The target is an SRPBCC domain-containing protein from Chitinophagaceae: MDTLKFSIHIDAPRARVWESLWSDAGYRYWTAAFMEGSYAETDWQEGGPIRFLSPGGNGMYSTIETLTPNERMVFLHHGEVKGGIAQPPAPWAGARERYSLHDEGGGTRVQAELDANEELAGYFNSTFPKAMERLRDYAEGAVVAG

The starting design is an 81-residue minibinder: MTLEELVEKMREALDAAKDEEDFMDRLLALRKELRRENPDLSDREVRRMFARAVEIVADEEYDAGRNRGFSRGDMYSLFSQ

Co-folded model of the target and the binder:
């Protein structure tokens, strides 16, 4: 697997961008670029579990490897969830998804890094920038909370 | 099967699917069909064509505001086989 890298500047403080990324409403908004109705199920504890789910309760399960508020989030992916049930570890177990926030010119630079293979790269290179634009719109207050 | 034919079949699968799991089942079947109908392509070429079709359909769904079919988890699972 290779690591894909994405970044965007957002005219909002890191705390607002962090909330936009990981609150229930914010998460649903920016990840809708991948699939409408996407959500996360977790207690937001470093070292604890997280599930990234579609409306039907299918998705993926992971560990929150790093959680430093307003600075860094790292997910360590393990496998699929089917019908609410975690499946055995997938061939892609160990893939990481990383987010870093930095102060930049009175706003925030968001850097995202995803482990992916060649087939995934096309999809993520096309879609992840769209998700980041949605994140920016949400964080900058252009979007009504829904 | 050409890329254009694959994309059309993928659109049909998305429209016909009852839910996300049914859609993934239809996509896996379509990937097998793509392999069978392209015996002269390498496994890598088949994977690339399938990945390109997913990208096209996903892009169309985003542009239309529907975003019905391609969660991150599904993408990892679809392309890890």
């Amino acid at each position: 697997m290779d690591t894909l890298k994405f970044s965007i500047h957002i005219d909002a403080p890191r705390a607002r961008v962090w909330e936009s990324l990981w609150s229930d409403a914010g998460y649903r908004y920016w990840t809708a670029a991948f699939m409408e109705g996407s959500y996360a199920e977790t207690d937001w504890q470093e070292g604890g579990p997280i599930r990234f789910l579609s409306p039907g309760g299918n998705g993926m399960y992971s560990t929150i490897e790093t959680l430093t508020p307003n600075e860094r989030m790292v997910f360590l992916h393990h496998g699929e969830v089917k019908g609410g049930i975690a499946q055995p570890p997938a061939p892609w177990a160990g893939a990481r998804e990383r987010y870093s926030l930095h102060d930049e010119g009175g706003g925030t630079r968001v850097q995202a890094e995803l482990d992916a293979n060649e087939e995934l790269a096309g999809y993520f290179n096309s879609t992840f920038p769209k998700a980041m634009e949605r994140l920016r719109d949400y964080a900058e207050g252009a979007v009504v909370a829904g | 099967m050409t890329l254009e034919e694959l994309v059309e079949k993928m659109r049909e699968a998305l429209d016909a699917a009852k839910d996300e799991e049914d859609f993934m089942d239809r996509l896996l079947a379509l990937r097998k069909e793509l392999r069978r109908e392209n015996p002269d392509l390498s496994d890598r070429e088949v994977r690339r064509m399938f990945a390109r079709a997913v990208e096209i359909v996903a892009d169309e769904e985003y542009d239309a505001g529907r975003n019905r079919g391609f969660s991150r988890g599904d993408m990892y699972s679809l392309f890890s086989q």

The site combines a hydrophobic patch, including target Phe34, Met60, Leu120, Tyr123 and Phe124, with charged residues such as Glu118, Glu119 and Lys130. The binder meets it mainly through helices 3 and 4 and the loop between them. Every structure and outcome here is a model's prediction, untested by experiment.

## Position 67

In that loop, binder Asn67 lies against target Glu36 and hydrogen-bonds to the backbones of Ala32 and Glu36. What happens when Asn67Gly removes its side chain?

Computed binding goes up, and this variant becomes the current lead. Gly67 keeps only the backbone bond to Glu36, while binder Met75 gains contact with target Leu120. Glycine may let the loop settle more comfortably than asparagine does.

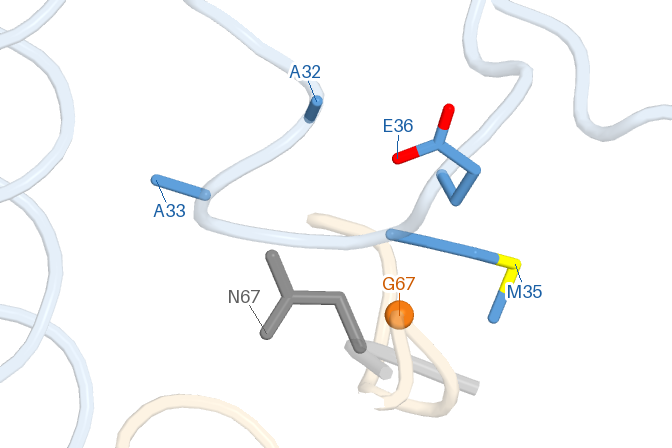
Asn67Gly, with the old side chain gray, the new residue orange, and target Ala32, Met35 and Glu36 blue. Each close-up shows one of several predicted models, with close polar atoms joined by dashes; a bond that most other predictions lack is treated as absent in the text.

## Positions 54 and 72

Binder Val54, in helix 3, has no steady partner. Arg72, in helix 4, touches target Phe34 and Phe124, hydrogen-bonds to Tyr27 and forms a salt bridge with Glu97. How does Val54Ile/Arg72Ile fare?

It comes out ahead in the prediction, and both substitutions are kept. Ile72 nestles against target Phe34, Met60 and Phe124, while Ile54 grazes Tyr123. This greasy pocket probably prefers a hydrocarbon to a partly buried charge, though neither substitution is tested alone.

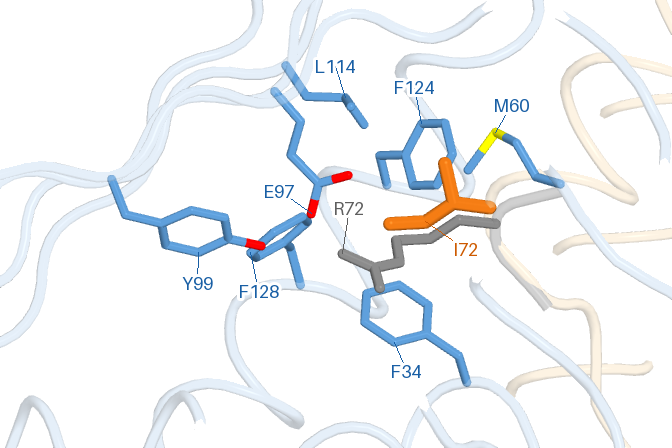
Arg72Ile among target Phe34, Met60, Glu97 and Phe124.

## Position 63

Binder Asp63, in helix 3, just brushes target Lys130. Does Asp63Ser matter?

Predicted binding holds level, so the current lead stays. Serine makes no lasting contact, suggesting that this peripheral charge contributes little.

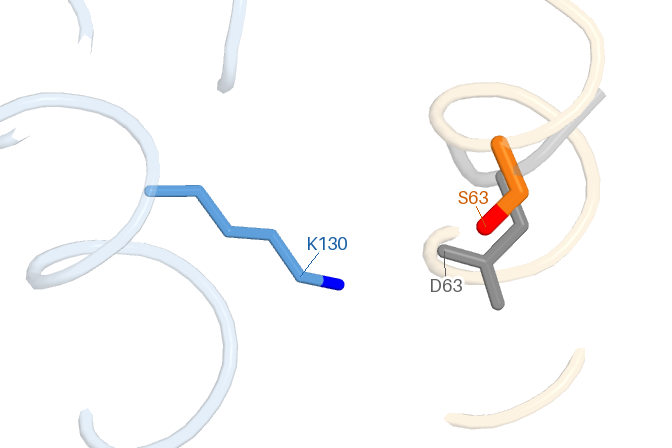
Asp63Ser near target Lys130.

## Positions 20 and 62

Binder Glu20, in helix 2, touches target Met35 and hydrogen-bonds to target Ser54. Tyr62, in helix 3, rests against target Ala33 and Lys130. What about Glu20Met/Tyr62Val?

Predicted binding is far weaker. Met20 still meets Met35 but loses the hydrogen bond, and Val62 hardly reaches its partners. Removing polar groups at both edges may be costly, but the two effects cannot be separated.

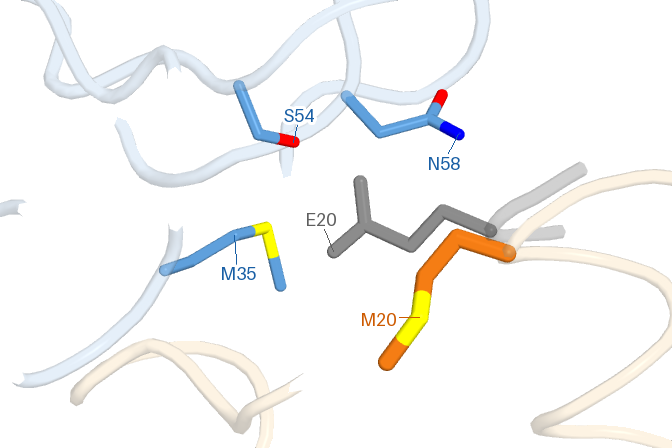
Glu20Met beside target Met35, Ser54 and Asn58.

## Positions 47 and 48

On binder helix 3, Arg47 and Arg48 form salt bridges with target Glu119 and Glu118, respectively. What follows from Arg47Met/Arg48Lys?

Computed binding scarcely moves, and the arginines stay. Both bridges give way to glancing contacts. Such ion pairs may be worth little because water competes for their charges.

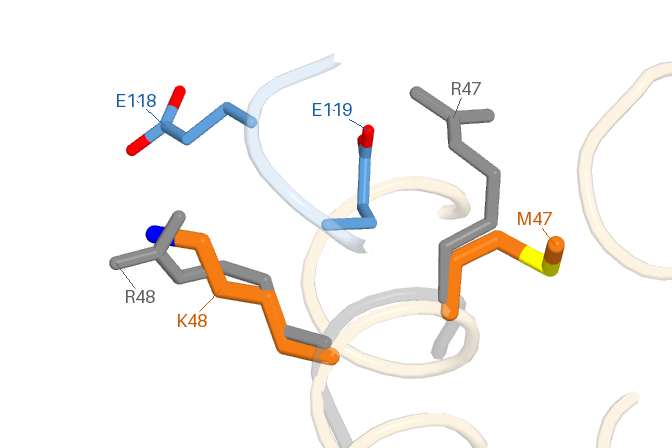
Arg47Met/Arg48Lys opposite target Glu118 and Glu119.

## Positions 55 and 70

Binder Glu55, in helix 3, lies along target Gly122, Tyr123 and Ser126. In the binder's loop, Phe70 touches Tyr123 and bonds through its backbone to target Phe34 and Tyr123. Where does Glu55Ala/Phe70Tyr land?

It comes out far behind in the prediction. Tyr70 preserves the old contacts, but Ala55 retains only Tyr123, and binder Ile72 loses Phe34. Reduced packing is a plausible cause, although the added hydroxyl could also contribute.

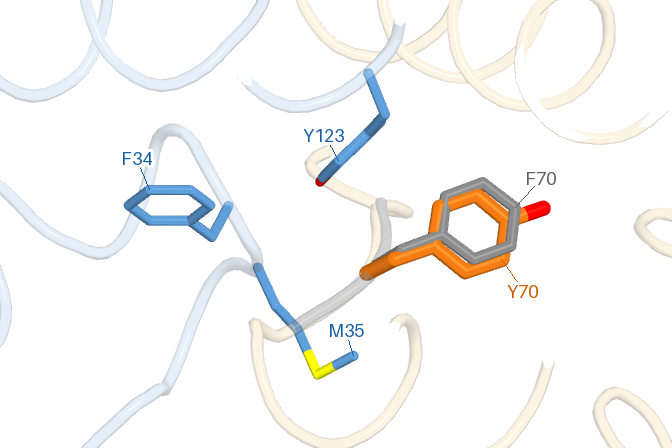
Phe70Tyr beside target Phe34, Met35 and Tyr123.

## Positions 12 and 59

Binder Glu12, in helix 1, has no steady target contact. Asp59, in helix 3, hydrogen-bonds to target Ser126 and pairs with Lys130. What does Glu12Gln/Asp59Pro do?

Computed binding goes down sharply. Neither new residue engages the target. Proline is the likelier cause, since it removes both polar interactions and tends to distort a helix.

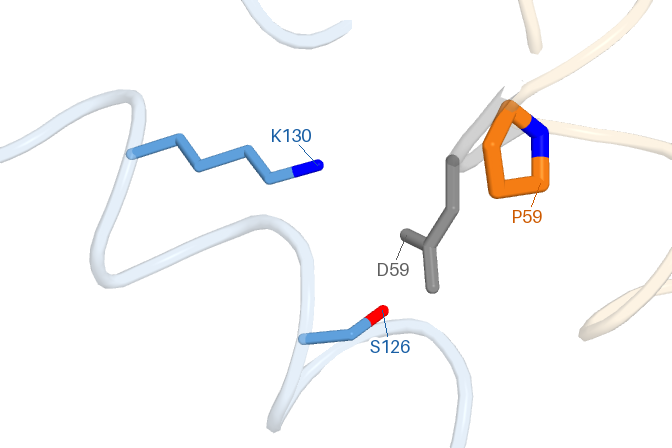
Asp59Pro facing target Ser126 and Lys130.

## Positions 54 and 59

Binder Ile54 skims target Tyr123, while Asp59 holds target Ser126 and Lys130. How about Ile54Leu/Asp59Gln?

The prediction is essentially unchanged, and neither substitution is kept. Leu54 loses touch with the target, but Gln59 hydrogen-bonds to Lys130. A neutral acceptor can apparently stand in for the acid.

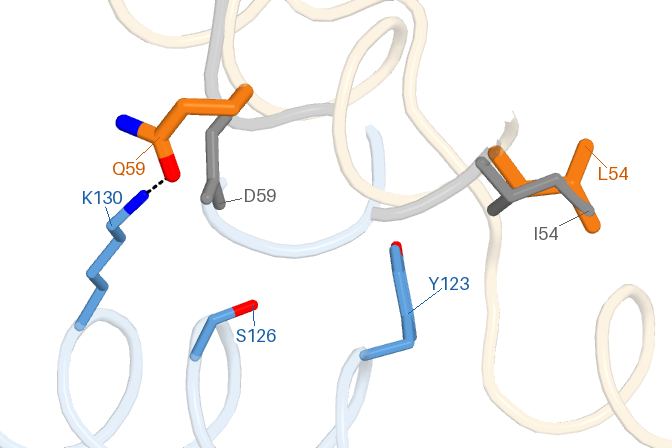
Ile54Leu/Asp59Gln with target Tyr123, Ser126 and Lys130.

## Positions 21 and 67

Binder Glu21, in helix 2, lightly touches target Asn58, and Gly67 shares a backbone hydrogen bond with target Glu36. Which way does Glu21Gln/Gly67Asn go?

The pair is predicted to weaken binding greatly. Gln21 gains a hydrogen bond to Asn58, while Asn67 touches Glu36 without the backbone bond. The earlier comparison at position 67 points toward asparagine, without clearing Gln21.

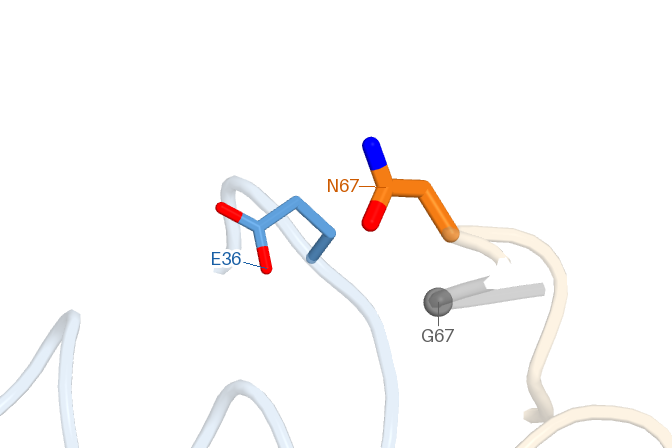
Gly67Asn next to target Glu36.

## Position 21

Binder Glu21 has only that faint contact with target Asn58. What if Glu21Asp shortens it?

Predicted binding is about the same, so Glu21 remains. Asp21 hydrogen-bonds to Asn58, but binder Glu20 loses contact with target Met35, perhaps offsetting the gain.

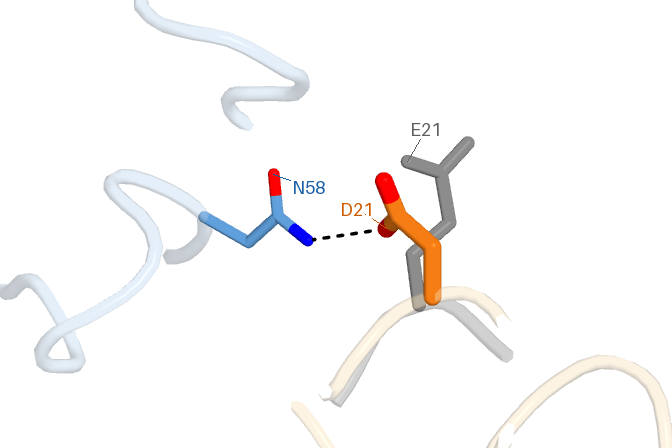
Glu21Asp near target Asn58.

## Position 20

Binder Glu20 leans on target Met35 and bonds to target Ser54. Does the same shortening, Glu20Asp, register here?

Computed binding stays level, and the current lead stands. Asp20 only grazes both partners, so the hydrogen bond seems dispensable, at least while the charge remains.

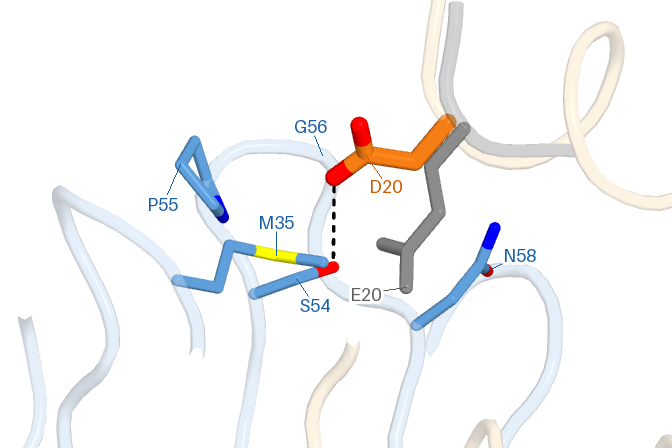
Glu20Asp with target Met35, Ser54 and Asn58.

## Position 79

Binder Phe79, in helix 4, sits against target Glu119 and Leu120. What comes of adding a hydroxyl with Phe79Tyr?

Predicted binding is weaker. Tyr79 keeps both partners, although binder Glu55 loses target Tyr123. The contacts offer no clear explanation; partly burying the hydroxyl may carry a cost.

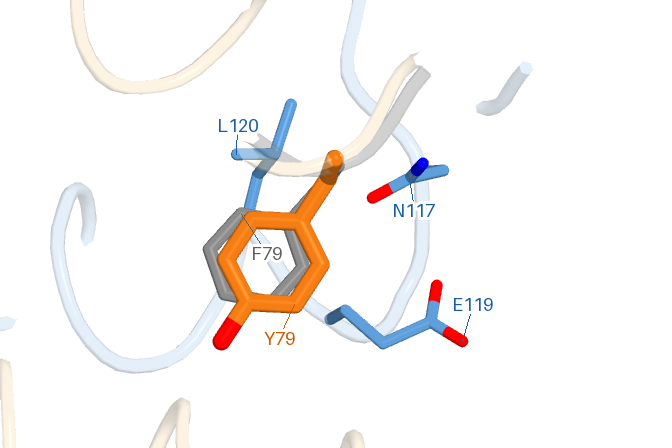
Phe79Tyr against target Asn117, Glu119 and Leu120.

## Positions 70 and 71

In the binder's loop, Phe70 touches target Tyr123 and makes backbone bonds to it and Phe34, while Ser71 brushes target Phe34 and Met35. How does Phe70Pro/Ser71Thr compare?

It is predicted to strengthen binding and becomes the current lead. Pro70 keeps both Tyr123 interactions, Thr71 settles onto Met35, and binder Gly69 takes over the bond to Phe34. Proline may stiffen the loop while threonine's methyl adds packing, but their shares are unknown.

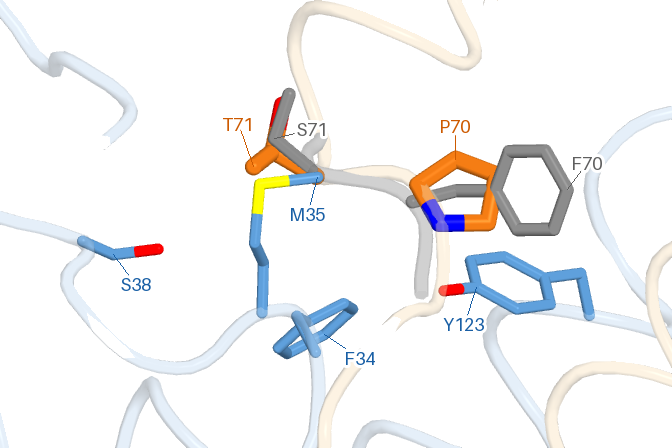
Phe70Pro/Ser71Thr beside target Phe34, Met35 and Tyr123.

## Positions 58 and 59

On binder helix 3, Ala58 touches target Tyr123, and Asp59 bonds to target Ser126 and Lys130. What is the effect of Ala58Arg/Asp59Tyr?

This variant falls far behind in the prediction. Arg58 adds hydrogen bonds to target Thr127 and the Ala33 backbone, but Tyr59 merely rests on Ser126, and binder Ile54 and Glu55 lose Tyr123. Added bulk and the lost Lys130 pairing probably outweigh the new bonds.

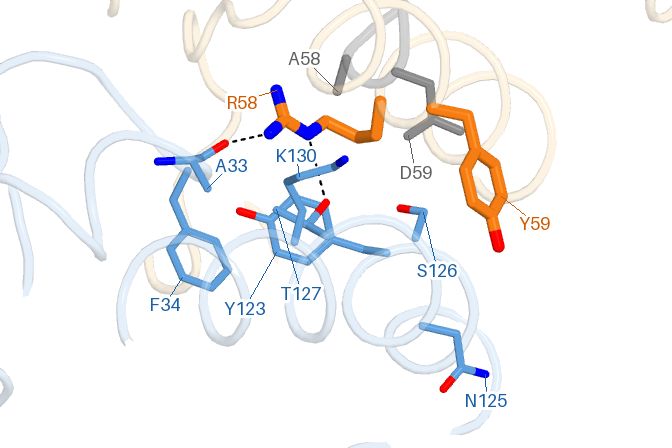
Ala58Arg/Asp59Tyr among target Ala33, Tyr123, Ser126, Thr127 and Lys130.

## Positions 59 and 65

Binder Asp59 engages target Ser126 and Lys130, whereas Gly65, in the binder's loop, has no steady partner. What does Asp59Lys/Gly65Ala bring?

Computed binding goes down steeply. Lys59 touches Ser126 without either polar interaction, and Ala65 stays off the target. Repulsion from Lys130 is a likely reason, though alanine could also strain the loop.

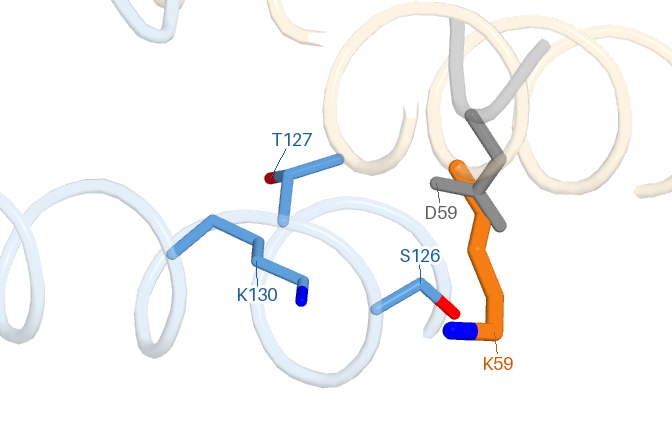
Asp59Lys facing target Ser126, Thr127 and Lys130.

## Position 67 again

Binder Gly67 meets target Glu36 backbone to backbone. What happens when Gly67Tyr installs a ring?

Predicted binding hardly changes, and glycine stays. Tyr67 keeps the backbone bond, lies against Glu36 and hydrogen-bonds to target Arg134. There is evidently room for a side chain, and these contacts may repay the loss of glycine's flexibility.

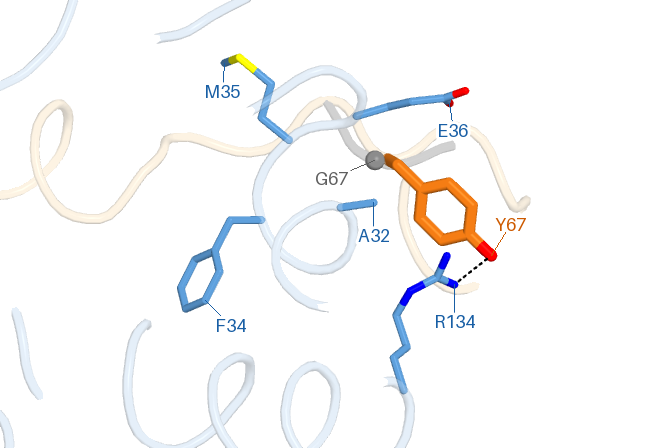
Gly67Tyr near target Glu36 and Arg134.

## Positions 21 and 72

Binder Glu21 grazes target Asn58, and Ile72 now sits among target Phe34, Leu114 and Phe124. How does Glu21His/Ile72Leu turn out?

It comes out behind in the prediction. His21 remains marginal, while Leu72 trades Phe34 for target Met60 and His77. Isoleucine's shape may fit the pocket better, though an effect of histidine cannot be excluded.

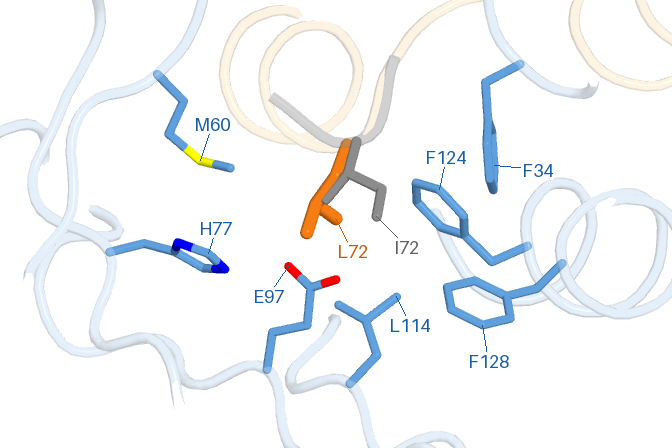
Ile72Leu among target Phe34, Met60, His77, Leu114 and Phe124.

## Position 62

Binder Tyr62 rests against target Ala33 and Lys130. What does Tyr62Asn change?

Computed binding is about equal, so tyrosine stays. Asn62 still touches Lys130 and hydrogen-bonds to the Ala33 backbone, which may compensate for the missing ring.

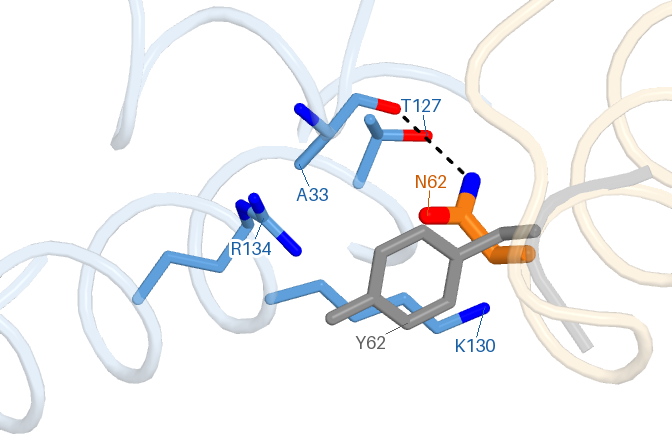
Tyr62Asn with target Ala33, Thr127, Lys130 and Arg134.

## What the predictions favor

The best design carries Val54Ile/Asn67Gly/Phe70Pro/Ser71Thr/Arg72Ile. Its predicted binding is far stronger than the starting design's, and its interface is modelled with confidence.

Its sequence is: MTLEELVEKMREALDAAKDEEDFMDRLLALRKELRRENPDLSDREVRRMFARAIEIVADEEYDAGRGRGPTIGDMYSLFSQ

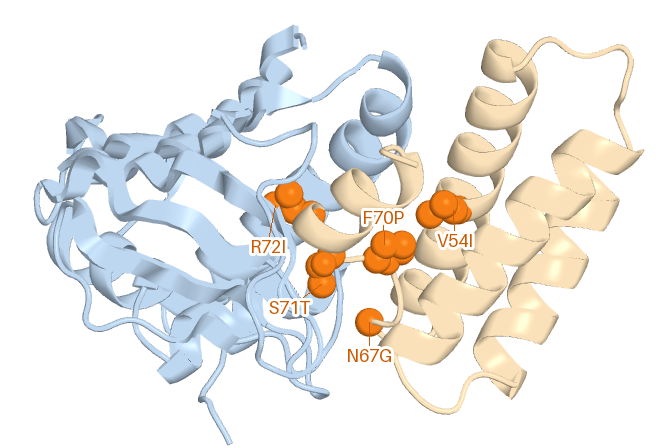
The final complex, with the target pale blue, the binder pale orange and side chains that differ from the start as orange spheres.

The predictions favor a hydrophobic face on binder helix 4. Ile72 meets target Phe34, Leu114 and Phe124, and variants carrying arginine or leucine there do less well. Binder Met75 and Tyr76, never varied, extend this face over target Leu120 and its surroundings, and position 79 prefers phenylalanine to tyrosine.

In the binder's loop, they favor Pro70 together with Thr71, against target Tyr123 and Met35, plus backbone bonds to target Phe34 and Glu36. Position 67 takes glycine or tyrosine in preference to asparagine.

On binder helix 3, the favored pattern is Glu55 along the target helix, a small Ala58, and aspartate or glutamine at 59 to partner target Lys130. Proline, tyrosine or lysine at 59 look best avoided, as do Glu55Ala/Phe70Tyr and Glu20Met/Tyr62Val, though all that evidence comes from paired substitutions. The charges at binder positions 47, 48 and 63 appear more forgiving, with the changes tried leaving predicted binding much as it was.